User: A single tyrosine sits among the helix and loop residues of this site on UPF0235 protein EAL2_c07290, from Eubacteriales. What does the site want from an antibody Fv?

Target: MDFMEKYIAELESSGRVSLKIKVTPKMSKTEFKKELSDGTLKLNIKSAPEKGKGNKEIMGYLAALFSVSESCITILTGETSPQKTVIIRKN

Starting design: VH: QVQLVQSGAEVKKPGASVKVSCKGSGYIFTFYYIHWVRQAPGQRLEWIGEIDPANGKTKYNQKFKGRVTLTVDISASTAYMELSSLRSEDTAVYYCARSRRIMPFDIWGQGTLVTVSS VL: DVVMTQSPLSLPVTPGEPASISCRSSQSLLDSDGNNFFNWYLQKPGQSPQLLIYGAPWEFSGVPDRFSGSGSGTDFTLKISRVEAEDVGVYYCMQGLHSPLTFGQGTKVEIK

Folding the sequences together gives this model.
């Protein structure tokens, strides 16, 4: 997950980071797989593609990975889409 | 590649001090705490303390109060642990590890064997 | 100090069998934000510990899919769905919420 270090560093240095995510549901574990050349981060999640379940898993995973509360995380666009923009802000 | 590289093994006599170094590379050193953990032969892992490289602030396990000092050299991306008044019971492998709140110790140094014998 | 109690302490397994390790904390590891400050580490023979599971269900990068974590608050479980020879070593749980940080006794997993 070396490609995620720059996003973690950006949150720590500027207090905010924006993530472009493409979600693949029904996978065996929750993890970022790679960053595409356009900056899209491919994220595998365990949840089936049901309303709200995937987003809750994503919020919990990001909170843990970035060491923040879930209240710091906003799905800005794509709430019902596999293609999402997520904003993380520190208090 | 993110890594922590520690100084080599030490042999010390009782009453001496030891200073172990831990050099970080491949990441921004000041964004992660450095923790120190030891493991005596056949024993569980034991937390010694932590330091925030950004400001030098430390916390220590009370068991080591007065004998351990944690420092950093930011320009060298290096943390140090100094343990004084050594006893045979301090014989252990000493590890550094980097940490964030929820994901502590995601990267560990290779360990430094400190042997204290008369 | 928060006491971390692992069970079992010794776990001989046949390759391909499932394995399960439990860890109980003497105090809750759940903070006010809903995060569990609980982790699993594997120390293979002659190596430094390596992170397997953090925060309590999240698998660390590069950890095989056969490893999974569960639990919240005081009771946590690590499962290996099918043990492989490379999984031998000592498994430690650790709490990161209360100072001093404390580890479990270790569970030695070995091939019988």
């Amino acid at each position: 997950m070396d490609f995620m270090e720059k996003y973690i560093a950006e949150l720590e240095s500027s207090g905010r980071v924006s993530l472009k995510i493409k979600v693949t549901p029904k996978m065996s574990k929750t993890e970022f797989k790679k960053e595409l050349s356009d900056g899209t981060l491919k994220l595998n999640i365990k949840s089936a593609p049901e309303k709200g379940k995937g987003n809750k898993e994503i919020m919990g995973y990001l909170a843990a990975l970035f060491s923040v509360s879930e209240s710091c995380i906003t799905i800005l666009t794509g709430e019902t889409s596999p293609q999402k923009t997520v904003i993380i802000r520190k208090n | 590649q993110v890594q922590l590289v520690q100084s080599g093994a030490e042999v010390k006599k009782p009453g001496a001090s030891v200073k172990v170094s831990c050099k970080g590379s491949g990441y921004i050193f000041t964004f992660y705490y450095i923790h120190w953990v030891r493991q005596a032969p056949g024993q569980r892992l034991e937390w010694i303390g932590e330091i925030d490289p950004a400001n030098g602030k430390t916390k220590y396990n009370q068991k080591f109060k007065g004998r351990v000092t944690l420092t950093v050299d930011i320009s060298a991306s290096t943390a140090y642990m100094e343990l004084s008044s050594l006893r045979s019971e301090d014989t252990a492998v000493y590890y550094c590890a980097r940490s964030r709140r929820i994901m502590p110790f995601d990267i560990w140094g290779q360990g430094t064997l400190v042997t204290v014998s008369s | 100090d928060v006491v971390m109690t692992q069970s079992p302490l010794s776990l001989p397994v046949t390759p391909g069998e499932p394995a399960s390790i439990s860890c109980r904390s003497s105090q809750s590891l759940l903070d006010s934000d809903g995060n569990n400050f609980f982790n699993w580490y594997l120390q293979k023979p002659g190596q430094s510990p390596q992170l397997l599971i953090y925060g309590a269900p999240w698998e660390f990068s590069g950890v095989p899919d056969r490893f999974s974590g569960s639990g919240s608050g005081t009771d946590f479980t690590l499962k290996i769905s099918r043990v492989e020879a490379e999984d031998v070593g000592v498994y430690y749980c650790m709490q990161g919420l209360h100072s001093p940080l404390t580890f479990g006794q270790g569970t030695k997993v070995e091939i019988k």

Model: That tyrosine, target Tyr61, meets VL Trp58, while VH reaches the target helix bearing Glu5, Ile8 and Glu12. Numbering is sequential along each chain. All structures and outcomes here are computed predictions, untested by experiment.

User: Does the VH Arg98→Gln/Arg100→Trp/Arg101→Gly variant show enhanced predicted affinity over the start?

Model: No, greatly diminished. In the starting CDR-H3, Arg98 forms a salt bridge with target Glu5, Arg100 rests on target Ile8, and Arg101 grazes target Ser67. Without these arginines no reliable pose emerges, and their effects cannot be separated.

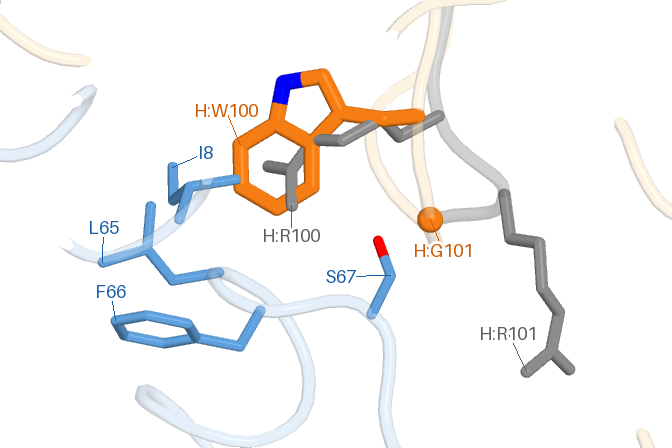
VH Arg100→Trp/Arg101→Gly overlaid on the earlier pose, with old side chains gray, new ones orange, and target Ile8, Leu65, Phe66 and Ser67 blue. Each close-up shows one of several predicted models, with close polar atoms joined by dashes; the text follows the consensus of the predictions, so the two can differ.

User: Is the VH Arg100→Ile variant predicted to bind more strongly?

Model: No, it appears to bind more weakly, and its placement is uncertain. Isoleucine might seem a natural partner for target Ile8, but arginine's reach or charge probably matters more.

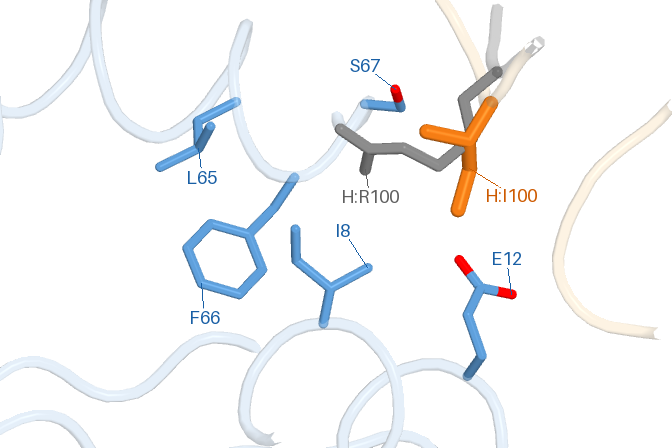
VH Arg100→Ile overlaid on the earlier pose, near target Ile8 and Glu12.

User: What's VL Asp31→Ser likely to do to binding?

Model: Likely enhance it, making this the running best. Neither CDR-L1 residue holds a target contact, so removing the charge may act indirectly. VH Arg101 settles against target Ser67 and VL Asp33 against target Val68. VH Asp106 no longer sits near the like-charged target Glu5, though VH Phe31 loses target Glu12 and Ser13.

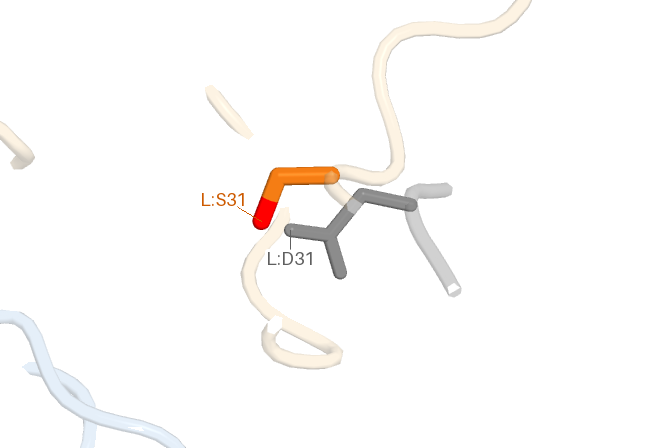
VL Asp31→Ser, with no target residue close enough to draw.

User: Up, down, or flat: how does VH Ile28→Lys/Arg100→Leu with VL Glu59→Asp affect predicted binding?

Model: Sharply down, with no dependable pose. In the running best, VH Ile28 brushes target Glu5, VH Arg100 meets target Ile8, and VL Glu59 lies against target Lys29 while pairing with target Lys46. The shorter aspartate may miss that salt bridge, but losing Arg100 could be enough.

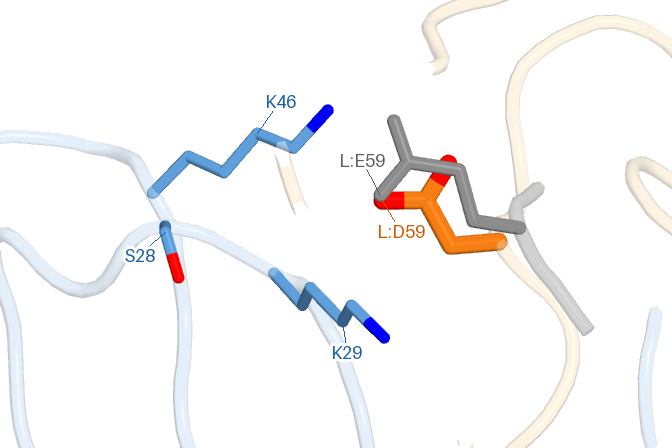
VL Glu59→Asp beside target Ser28, Lys29 and Lys46.

User: Describe how the VH Arg100→Val variant binds compared with the running best.

Model: It is predicted to bind far more weakly, and cannot be placed reliably. A short, branched side chain probably cannot cover target Ile8 as arginine's long stem does.

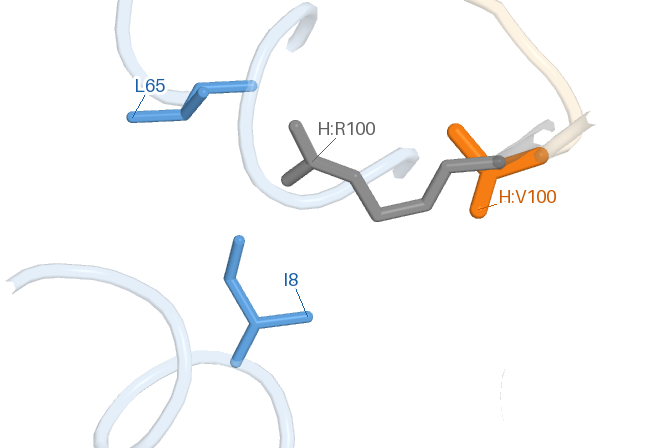
VH Arg100→Val with target Ile8 and Leu65.

User: Does VH Arg100→Ser with VL Asn35→Ser/Trp58→Gly show enhanced modelled affinity?

Model: No, much diminished, with the pose unresolved. Besides replacing the arginine on target Ile8, it shortens VL Asn35, which hydrogen-bonds to the backbone of target Val68. It also deletes the CDR-L2 ring covering target Thr30, Gly60, Tyr61 and Ala64. Any of these could contribute.

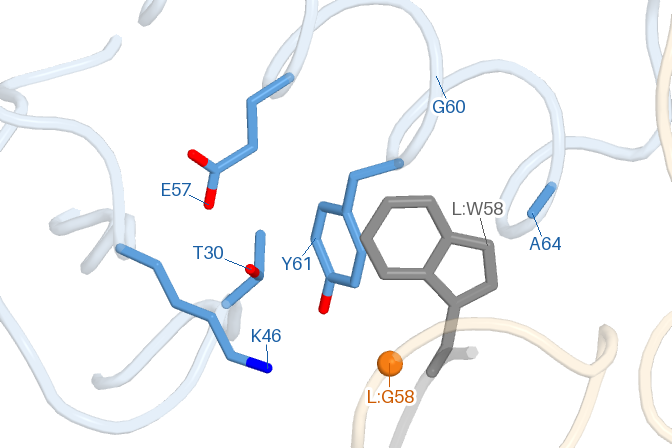
VL Trp58→Gly overlaid on the earlier pose, facing target Thr30, Gly60, Tyr61 and Ala64.

User: Is the VL Asn35→Glu variant predicted to bind more strongly?

Model: No, it appears to bind far more weakly, with no convincing placement. Asparagine's amide can donate a hydrogen bond to the backbone of target Val68. Glutamate's longer, charged side chain cannot, which may explain the loss.

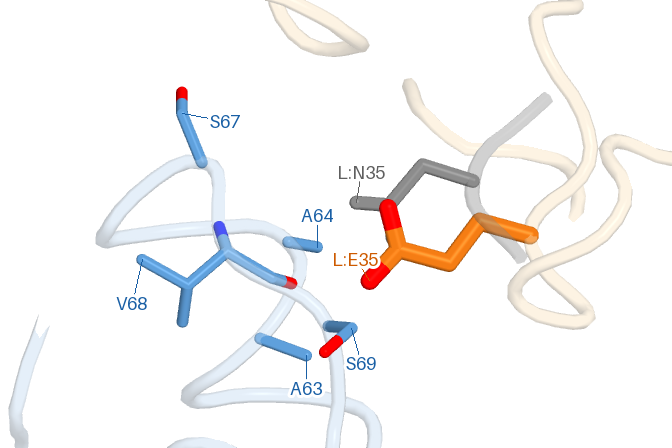
VL Asn35→Glu near target Ser67, Val68 and Ser69.

User: What's VH Ile102→Phe/Met103→Pro/Pro104→Met likely to do to binding?

Model: Likely enhance it, so these edits carry forward. The pose shifts: where VH Ile102 leans on target Ala64, Phe102 lies against target Ser67 and Val68, with a backbone hydrogen bond to Ser67. VH Pro103 gives up methionine's faint touch on target Leu65, and VH Met104 skims target Ala64.

VH Phe31 regains target Glu12 and Ser13, while VH Asp106 again nears target Glu5. VH Arg101 loosens from target Ser67, and VL Asp33 and Asn35 release target Val68. A reshaped CDR-H3 plausibly fits better, but no single edit can take the credit.

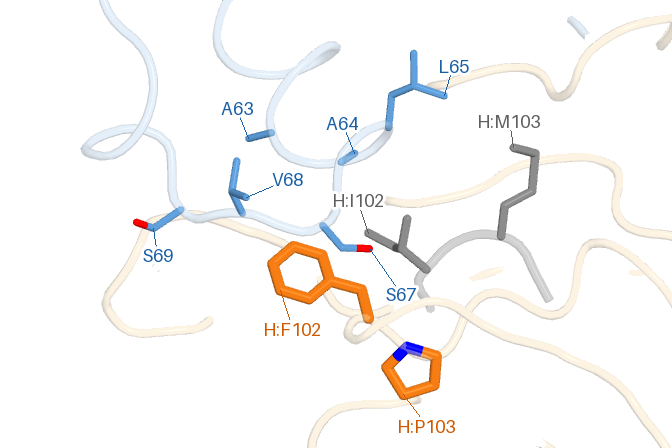
VH Ile102→Phe/Met103→Pro with target Ala64, Leu65, Ser67 and Val68.

User: Up, down, or flat: how does VL Asn36→Gln affect computed binding?

Model: Up, giving a new running best. Neither amide contacts the target consistently, but neighbouring VL Asn35 recovers its hydrogen bond to the backbone of target Val68. The extra methylene may adjust how CDR-L1 sits.

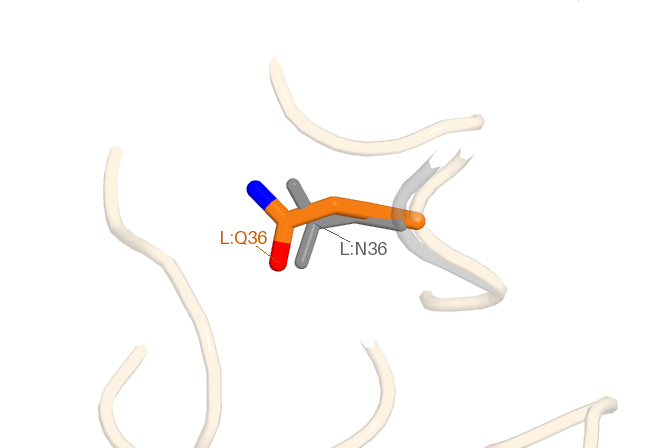
VL Asn36→Gln, with no target residue within drawing range.

User: Describe how VH Arg100→Phe/Arg101→Gly with VL Asn35→Trp binds compared with the running best.

Model: It is expected to bind much more weakly, and lacks a trustworthy pose. In the running best, VH Arg100 both covers target Ile8 and forms a salt bridge with target Glu12, which phenylalanine cannot do. VL Asn35's bond to target Val68 and VH Arg101's light touch on target Ser67 are also at stake.

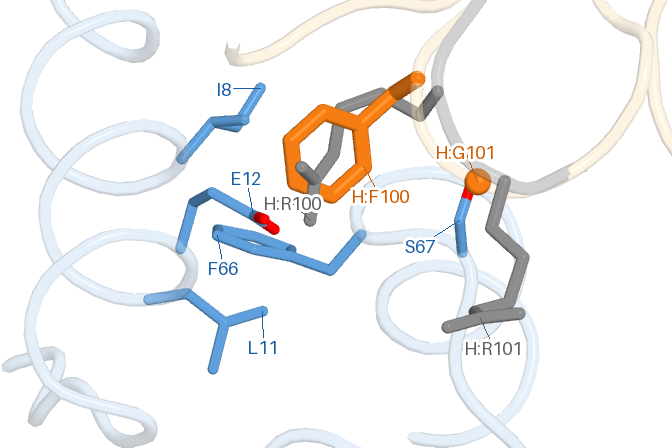
VH Arg100→Phe/Arg101→Gly overlaid on the earlier pose, by target Ile8, Glu12 and Ser67.

User: Does VH Ile28→Thr/Arg101→Asn with VL Tyr54→Phe show enhanced predicted affinity?

Model: No, comparable, so the running best stays. VH Thr28 drops a marginal contact with target Ala9, and VH Asn101 grazes target Ser67 as arginine does. In the VL framework, Phe54 keeps tyrosine's contact with target Ala64 and adds target Tyr61 and Leu65. The edits may be individually mild or may offset one another.

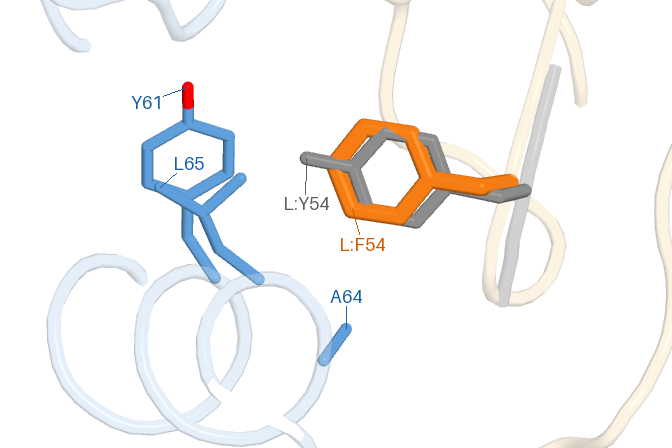
VL Tyr54→Phe against target Tyr61, Ala64 and Leu65.

User: Is the VL Trp58→Ile variant predicted to bind more strongly?

Model: No, it appears to bind far more weakly. Tryptophan spans target Thr30, Glu57, Gly60 and Tyr61, whereas isoleucine reaches only Tyr61. Glycine leaves a flat patch on a helix, which probably favors a broad ring. Separating VL Asp65 from the like-charged target Glu31 does not compensate.

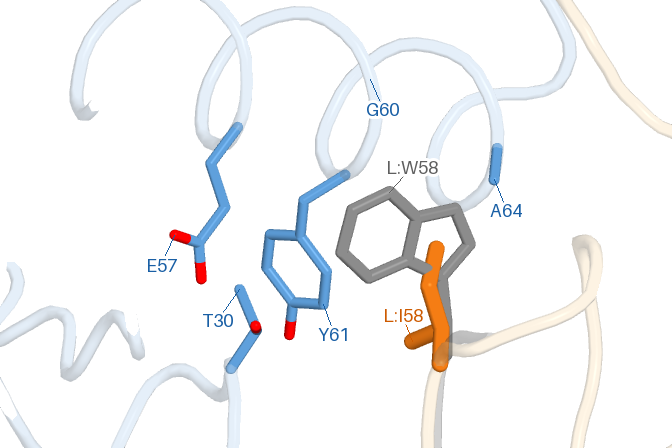
VL Trp58→Ile facing target Thr30, Glu57, Gly60 and Tyr61.

User: What's VH Arg100→Ile likely to do to binding in this running best?

Model: Likely diminish it severely, leaving the pose in doubt. Isoleucine could offer hydrophobic surface to target Ile8, but has no charge for target Glu12.

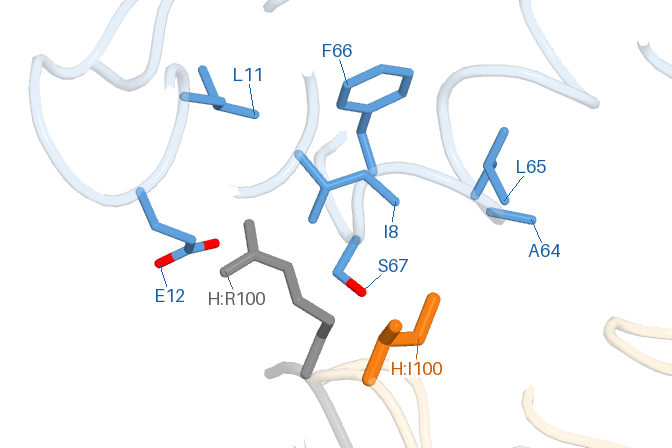
VH Arg100→Ile near target Ile8, Leu11 and Glu12.

User: Up, down, or flat: how does VH Tyr32→Leu/Arg98→Ile with VL Tyr54→Trp affect predicted binding?

Model: Far down, with no clear placement. VH Tyr32 hydrogen-bonds to target Glu5 and VH Arg98 pairs with its charge, and aliphatic side chains can do neither. A bulkier VL Trp54 might also crowd target Ala64, where tyrosine rests.

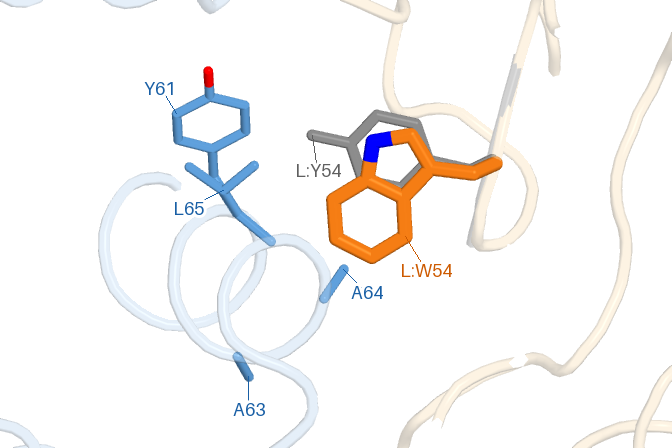
VL Tyr54→Trp overlaid on the earlier pose, beside target Tyr61, Ala64 and Leu65.

User: Describe how the VH Arg100→Tyr/Arg101→Thr/Met104→Val variant binds compared with the running best.

Model: It is modelled as binding far more weakly, in an uncertain orientation. VH Arg101 and Met104 only skim target Ser67 and Ala64, respectively. Losing VH Arg100's hold on target Ile8 and Glu12 is the likelier cause, though it is not isolated here.

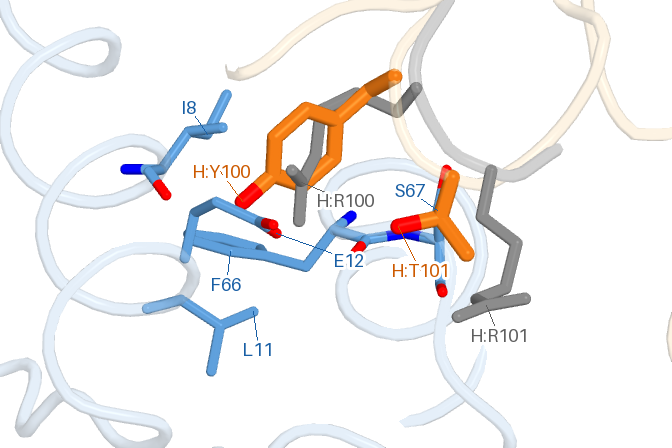
VH Arg100→Tyr/Arg101→Thr overlaid on the earlier pose, near target Ile8, Glu12 and Ser67.

User: Does the VH Arg100→Gln variant show enhanced computed affinity?

Model: No, greatly diminished. The pose shifts, and glutamine lies against target Ser67 instead of Ile8 and Glu12. Polarity without arginine's length and charge appears insufficient.

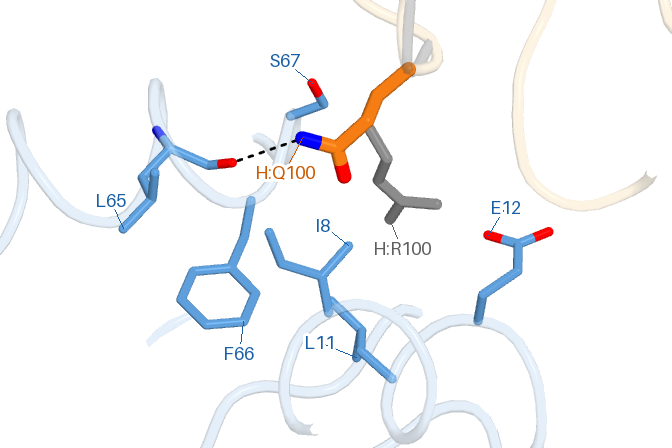
VH Arg100→Gln with target Ile8, Glu12 and Ser67.

User: Is VH Phe102→Ile/Met104→Pro with VL Gln36→Asn predicted to bind more strongly?

Model: No, it appears to bind much more weakly. VH Ile102 merely brushes target Ser67, losing the hydrogen bond there and the contact with target Val68. VH Pro104 gives up a faint touch on target Ala64, and VL position 36 still holds no lasting contact. VH Arg100 gains target Ser67, and VL Asp65 leaves target Glu31. These reversions keep VH Pro103, so adjacent prolines may also constrain the loop.

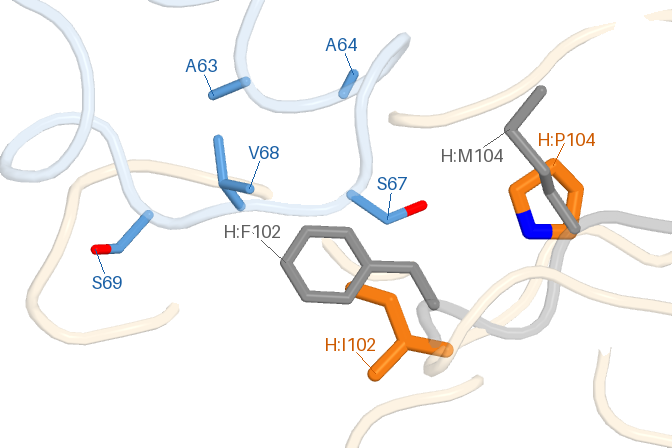
VH Phe102→Ile/Met104→Pro beside target Ala64, Ser67 and Val68.

User: Which design is best overall?

Model: The one combining VH Ile102→Phe/Met103→Pro/Pro104→Met with VL Asp31→Ser/Asn36→Gln. It is predicted to bind far better than the start, with a confidently modelled interface.

Final design: VH: QVQLVQSGAEVKKPGASVKVSCKGSGYIFTFYYIHWVRQAPGQRLEWIGEIDPANGKTKYNQKFKGRVTLTVDISASTAYMELSSLRSEDTAVYYCARSRRFPMFDIWGQGTLVTVSS VL: DVVMTQSPLSLPVTPGEPASISCRSSQSLLSSDGNQFFNWYLQKPGQSPQLLIYGAPWEFSGVPDRFSGSGSGTDFTLKISRVEAEDVGVYYCMQGLHSPLTFGQGTKVEIK

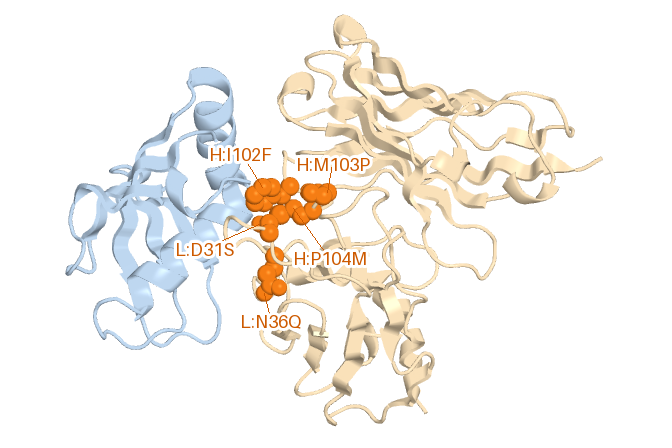
The final complex, with the target pale blue, the binder pale orange and side chains that differ from the start as orange spheres.

User: So what does this target want from a binder?

Model: In VH, the predictions favor arginine at 100, long enough to cover target Ile8 and charged to meet target Glu12. They retain Tyr32 and Arg98 as polar partners for target Glu5, though neither is changed alone. They also favor Phe102, Pro103 and Met104 as a set, placing the ring against target Ser67 and Val68.

In VL, they favor the broad Trp58 ring over target Gly60 and Tyr61, and Asn35's amide at the backbone of target Val68. VL Ser31 and Gln36 appear to help indirectly.

They argue against hydrophobic or neutral replacements for VH Arg100, a smaller aliphatic residue at VL 58, and glutamate at VL 35.